# Designing a minibinder for UPF0358 protein LCA_1078

The target is UPF0358 protein LCA_1078 from Latilactobacillus.

Target sequence: MMIKQETIGYMTLKSDAAKIEALLTKQFDALCLSQCPIIEEIIDTQLFGFTKEVDFAKRVRLISDQEGSQLVNELETRINQLYLEIYQTQAQNEVHRN

Starting binder: SEPEEDIETLREKREEAVARIFEAKENGSDLAEVLADLDLHAMIRFARIYGEDREVLELLRERLREYRDSGVDPELYEKVERLIERNLRRIDAR

Here is the predicted structure of the unmutated complex.
Amino acid sequence: MMIKQETIGYMTLKSDAAKIEALLTKQFDALCLSQCPIIEEIIDTQLFGFTKEVDFAKRVRLISDQEGSQLVNELETRINQLYLEIYQTQAQNEVHRN
Amino acid sequence: SEPEEDIETLREKREEAVARIFEAKENGSDLAEVLADLDLHAMIRFARIYGEDREVLELLRERLREYRDSGVDPELYEKVERLIERNLRRIDAR
């Protein structure tokens, strides 16, 4: 097989990462990021679980080490971007109301 | 006044600090001065908000070192340190 393509393992993990993004979007919208100190515990729990999923997939060779690193790094980058976008909206709403 | 600060006053100070950092990034103002007054709770938020911004993360790391010497909340300190280092490691690996 000469042509490499994304495996079912890689695509399943990308789908899992997208589900984590969707979950965190709901949590960030429902919480006041500036006033809710548990948000980092929520993020850390999701990242820990995903990282363990990725570690398992690497050990059984469903993905490469590079693919695993890419998946985790992309998810954390997306989480930071999402956090910024929602935080800016919430901070602007707080300033205007006050 | 510091003796009468409550949770609501602390929130307002943190929100104001966030707004000033957004404006400093827009204007090219001195970020080190804006970051100088952050407490650990504000630092963890900024490490997320600017989690892809190497300049801000480097400045946050320098501010965090001052808290280590002061004996502040070590559990929160460790969380902030891990987040900053994780973000920087990811950026540097690109």
């Amino acid at each position: 097989m000469m042509i490499k393509q994304e495996t079912i393992g890689y695509m399943t993990l990308k789908s899992d990462a997208a589900k984590i993004e969707a979950l965190l979007t709901k949590q960030f919208d429902a919480l006041c990021l500036s006033q809710c100190p548990i948000i980092e515990e929520i993020i850390d729990t999701q990242l820990f679980g995903f990282t363990k999923e990725v570690d398992f997939a690497k050990r059984v060779r469903l993905i490469s080490d590079q693919e695993g690193s890419q998946l985790v790094n992309e998810l954390e980058t997306r989480i930071n971007q999402l956090y910024l976008e929602i935080y800016q909206t919430q901070a602007q709403n707080e300033v205007h109301r006050n | 006044s510091e003796p009468e600060e409550d949770i609501e006053t602390l929130r307002e100070k943190r929100e104001e600090a966030v707004a000033r950092i957004f404006e400093a990034k827009e204007n090219g103002s001195d970020l080190a001065e804006v970051l100088a007054d952050l407490d650990l709770h504000a630092m963890i938020r900024f490490a997320r908000i600017y989690g892809e911004d190497r300049e801000v993360l480097e400045l946050l790391r320098e501010r965090l070192r001052e808290y280590r010497d002061s004996g502040v909340d070590p559990e929160l300190y460790e969380k902030v340190e891990r987040l900053i280092e994780r973000n920087l490691r990811r950026i540097d690996a690109r």

All structures and outcomes here come from computation, not from experiment.

## R11K, E15Q and R94M

Problem: How does the starting binder respond to R11K and E15Q in helix 1, with R94M at its tail?

Solution: This mutant is expected to be a weaker binder, so the start remains the incumbent, the best design so far. Q15 rests against target E94, which K11 only grazes. Methionine cannot keep arginine's hydrogen bond to target T77, a loss that may outweigh the new packing.

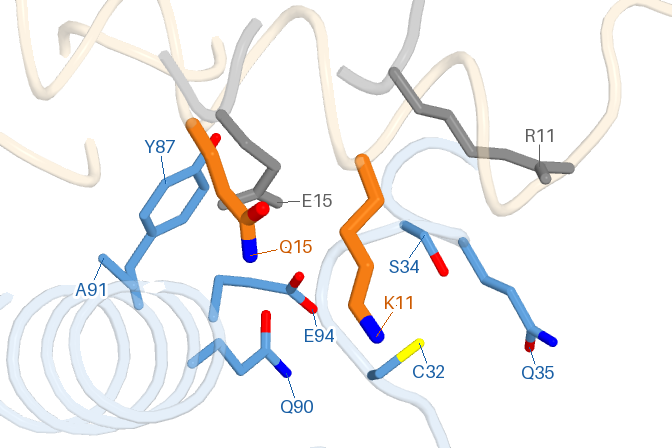
E15Q and R11K near target Y87, A91 and E94, with old side chains gray, new ones orange and target residues blue. These views use one predicted model apiece and draw its polar contacts as dashes; a bond that most other predictions lack is treated as absent in the text.

## F22R, E52Q and R86Y

Problem: What follows from F22R in helix 1, E52Q in a loop and R86Y in helix 5?

Solution: A much weaker binder is expected, with no reliable placement on the target. Originally, F22 skims target L84 and Q88, E52 hydrogen-bonds to target T77 and N80, and R86 forms salt bridges with target D44 and E76. Neutral tyrosine cannot replace those bridges, though any of the swaps could contribute.

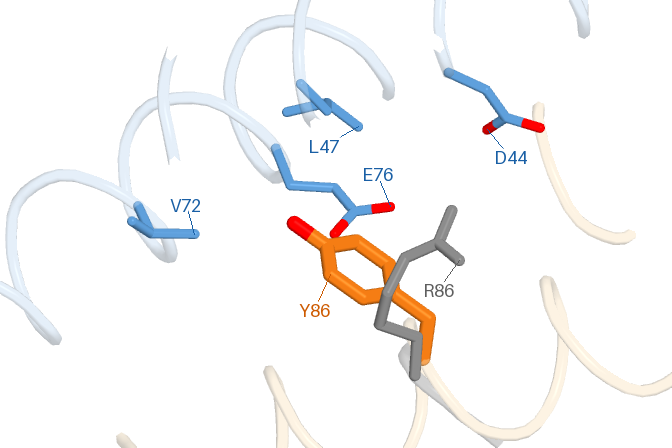
R86Y, overlaid on the incumbent's pose, near target D44 and E76.

## I44G

Problem: What does I44G do in helix 3?

Solution: The mutant is expected to be a weaker binder. Packing against target E40 disappears both here and at binder R48, suggesting that isoleucine helps position that arginine. Glycine may also loosen the helix.

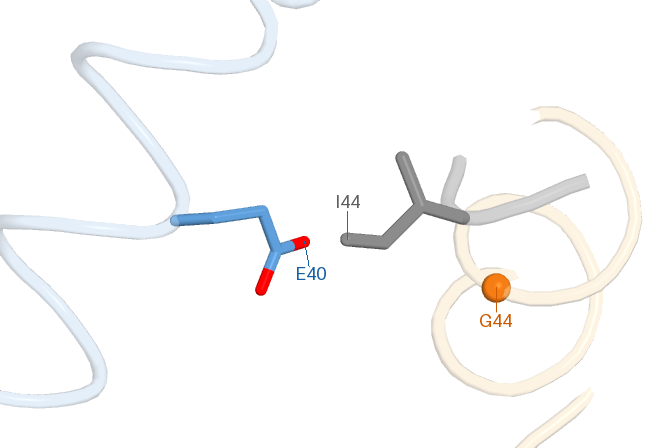
I44G beside target E40.

## E15P, K79E and N87F

Problem: How does E15P in helix 1 fare with K79E and N87F in helix 5?

Solution: Together they are expected to make a much weaker binder. P15, a likely helix breaker, loses faint contacts with target Y87 and A91. K79E trades a salt bridge with target E41 for probable repulsion near target D44. F87 lies against target E76 and N80 but lacks asparagine's hydrogen bond to the latter. The binder shifts, breaking hydrogen bonds from its E52 to target N80 and its R90 to target T77.

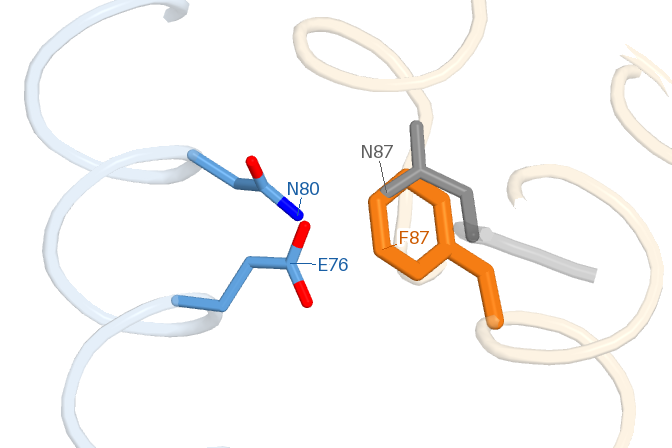
N87F beside target E76 and N80.

## V18I, I44N and G51L

Problem: What happens with V18I in helix 1, I44N in helix 3 and G51L in a loop?

Solution: The result is expected to be a much weaker binder, and its position is uncertain. In the incumbent, V18 meets target Y87, I44 meets target E40 and G51 brushes target N80. Extra bulk at binder position 18 or 51 might crowd the interface, but no swap is isolated.

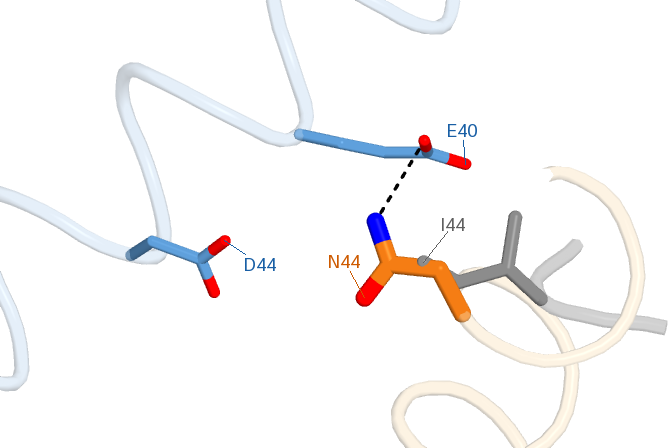
I44N near target E40 and D44.

## R11T, E15Y and K79N

Problem: What comes of R11T and E15Y in helix 1, plus K79N in helix 5?

Solution: A weaker binder is expected. Y15 spreads across target Y87, Q90 and A91 and hydrogen-bonds to that glutamine, while T11 skims target C32 and S34. Neutral N79, however, loses the salt bridge to target E41, which may offset those gains.

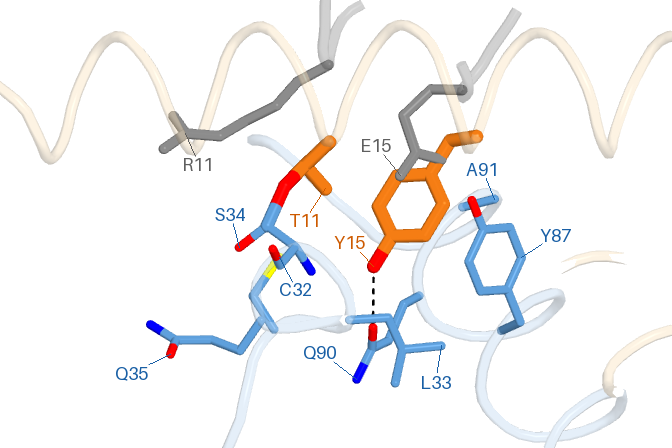
E15Y and R11T near target S34, Y87, Q90 and A91.

## R94E

Problem: What does reversing the tail's charge with R94E do?

Solution: This swap is expected to give a weaker binder. The hydrogen bond to target T77 goes, as it does with methionine, and binder R48 loses its packing against target E40. Arginine's long reach and ability to donate hydrogen bonds probably matter here.

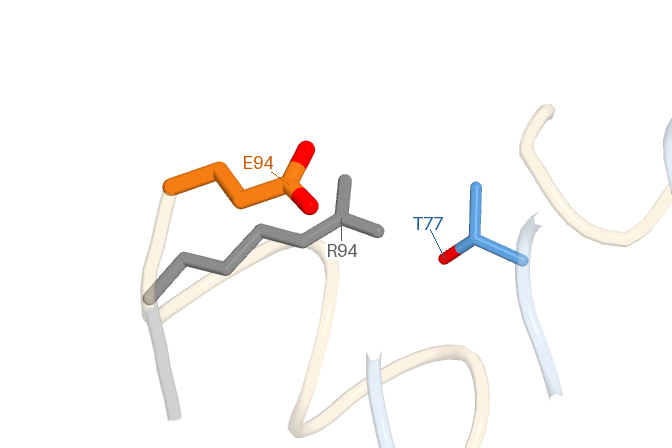
R94E beside target T77.

## R86K, R90N and R94Y

Problem: How do R86K and R90N in helix 5 fare with R94Y at the tail?

Solution: The mutant is expected to be a much weaker binder and cannot be placed with confidence. Between them, the original arginines pair with target D44 and E76 and hydrogen-bond to target T77. Of their replacements only lysine is positive, probably a poor match for this acidic patch.

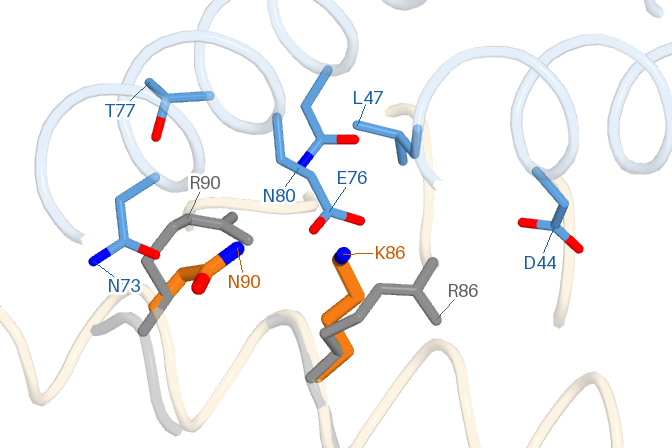
R86K and R90N, overlaid on the incumbent's pose, near target D44, E76 and T77.

## R11Y, I49V and R90L

Problem: What results from R11Y in helix 1, I49V in helix 3 and R90L in helix 5?

Solution: A much weaker binder is expected, with no dependable bound arrangement. Beforehand, R11 has no lasting contact and I49 sits against target Y83 and Y87. Leucine cannot reproduce R90's salt bridge to target E76 or hydrogen bond to target T77, making R90L a plausible cause.

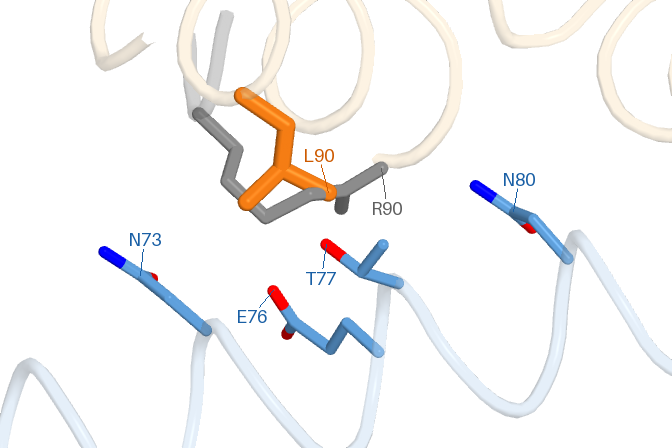
R90L near target N73, E76 and T77.

## R90I

Problem: What does R90I alone do in helix 5?

Solution: It is expected to make a much weaker binder. Isoleucine still touches target N73 but loses the polar links to target E76 and T77, and binder E52 loses its hydrogen bond to target N80. Nonpolar packing apparently cannot replace arginine in this network.

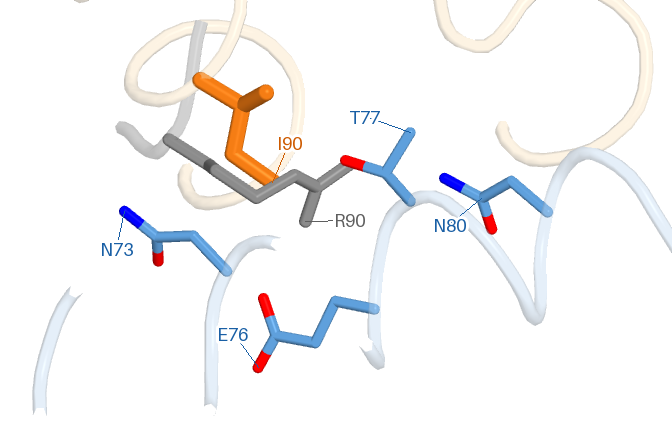
R90I near target N73, E76, T77 and N80.

## R11F

Problem: How does R11F in helix 1 fare?

Solution: The mutant is expected to be a weaker binder. Phenylalanine settles against target S34, Q35 and P37, whereas arginine has no stable partner. The contacts do not explain this result.

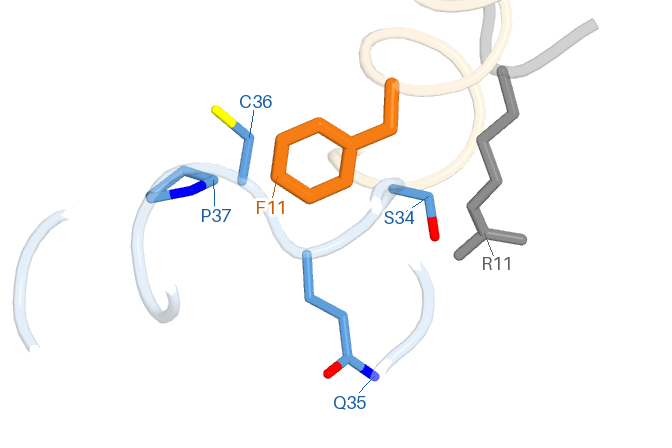
R11F near target S34, Q35 and P37.

## L10R, E15V and I44G

Problem: What happens when L10R and E15V in helix 1 accompany I44G in helix 3?

Solution: This mutant is expected to be a stronger binder and becomes the incumbent. V15 nestles against target Q90, A91 and E94, perhaps also relieving repulsion between glutamates, while R10 grazes target S34. I44G again costs packing against target E40, here and at binder R48. Since it is unfavorable alone, the gain probably comes from one or both helix 1 swaps.

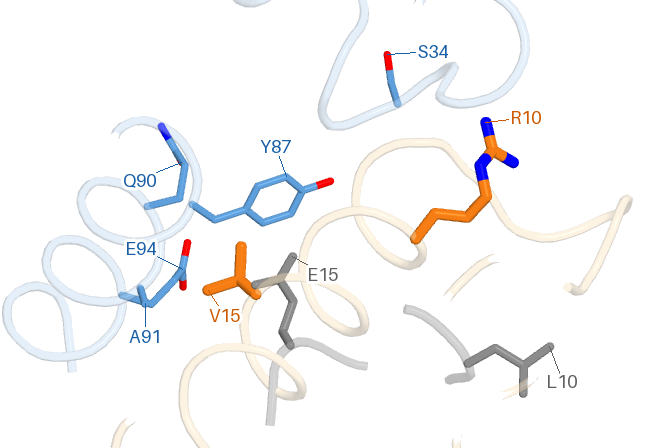
E15V and L10R near target S34, Q90, A91 and E94.

## E23A, R45V and I49V

Problem: What follows from E23A in helix 1 with R45V and I49V in helix 3?

Solution: A stronger binder is expected, and all three swaps carry forward. V45 keeps the incumbent's contact with target C36 and adds target Y87. V49 preserves contact with target Y83, L84 and Y87, binder R48 regains its packing against target E40, and position 23 stays off the interface. Compact nonpolar side chains may suit this aromatic patch, though credit cannot be divided.

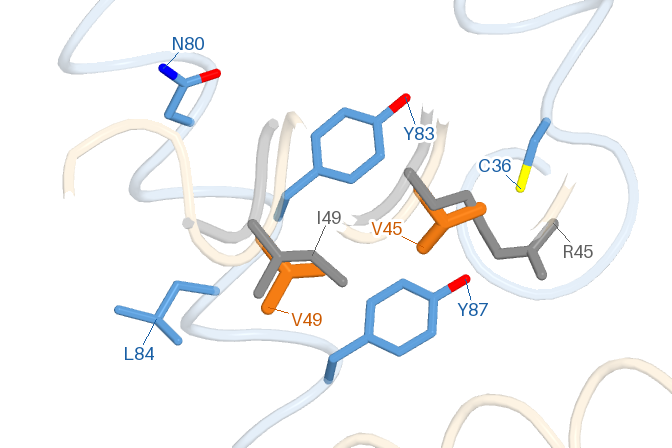
I49V and R45V near target C36, Y83, L84 and Y87.

## R11L, V49M and E52T

Problem: How do R11L in helix 1, V49M in helix 3 and the loop swap E52T fare?

Solution: The combination is expected to be a much weaker binder and is dropped. L11 adds target S34 and Y87 to the existing contact with target L33, and M49 keeps valine's partners. T52, probably too short, loses the hydrogen bonds to target T77 and N80. The binder shifts: its R48 switches salt bridges from target E40 to D44, and its V45 leaves target Y87. New packing by binder R14 and V18 apparently cannot compensate.

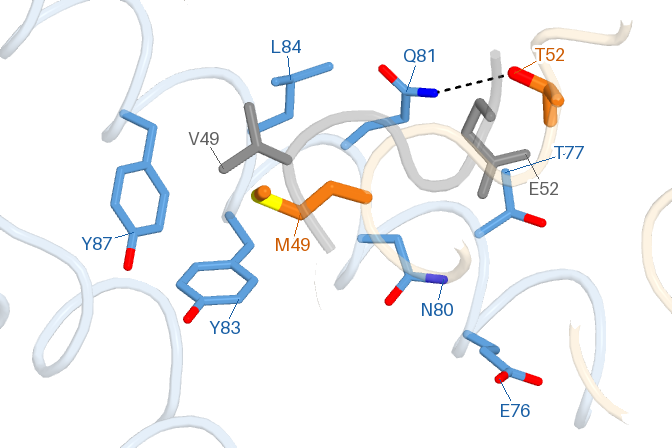
V49M and E52T near target T77, N80, Y83 and Y87.

## R14H

Problem: What does R14H do in helix 1?

Solution: The mutant is expected to be a stronger binder and takes over as incumbent. Arginine only brushes target L33, C36 and Y87, whereas histidine fits against target S34 and Y87 and hydrogen-bonds to both. Its compact polar ring may seat the helix better, since binder I7 now meets target L31 and Q35, and binder R10 rests on target S34.

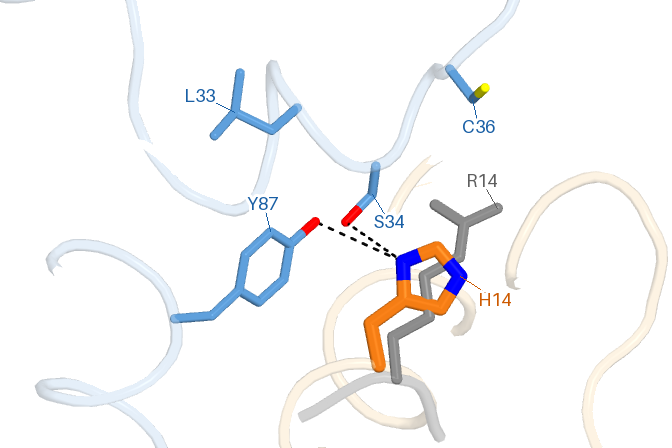
R14H near target S34 and Y87.

## E12Q, L35I and K79R

Problem: What comes of E12Q in helix 1, L35I in helix 2 and K79R in helix 5?

Solution: The mutant is expected to be a comparable binder, so the incumbent stays. Binder positions 12 and 35 remain off the interface. R79 replaces the salt bridge to target E41 with glancing contacts, and binder H14 loses its hydrogen bond to target Y87. The contacts leave unclear why these losses cost so little.

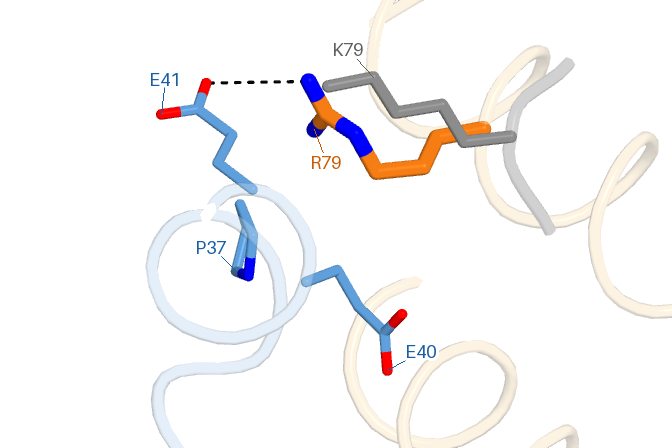
K79R near target P37, E40 and E41.

## What the target wants

The best design carries L10R, R14H, E15V, E23A, I44G, R45V and I49V. It is expected to be a much stronger binder than the start, and its interface is confidently predicted.

Final binder: SEPEEDIETRREKHVEAVARIFAAKENGSDLAEVLADLDLHAMGVFARVYGEDREVLELLRERLREYRDSGVDPELYEKVERLIERNLRRIDAR

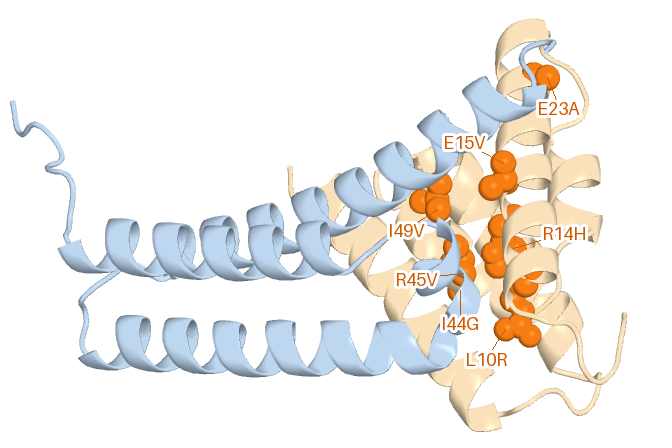
The final complex, with the target pale blue, the binder pale orange and changed side chains as orange spheres.

The predictions favor compact nonpolar side chains at binder positions 15, 18, 45 and 49 around target Y87, with histidine at 14 linking that ring to target S34. Of the retained swaps, only R14H shows a benefit alone.

They also favor a polar network: binder R48 and K79 paired with target E40 and E41, binder R86 and R90 with target E76, and hydrogen bonds from binder E52 and N87 to target N80. Binder R11 is worth keeping too, and ultimately reaches target Q90 and E94.

The predictions argue against a nonpolar residue at binder position 90 and, less directly, against removing charge at 52, 79 or 86. Mutants that gain packing while giving up these polar links are expected to be weaker binders.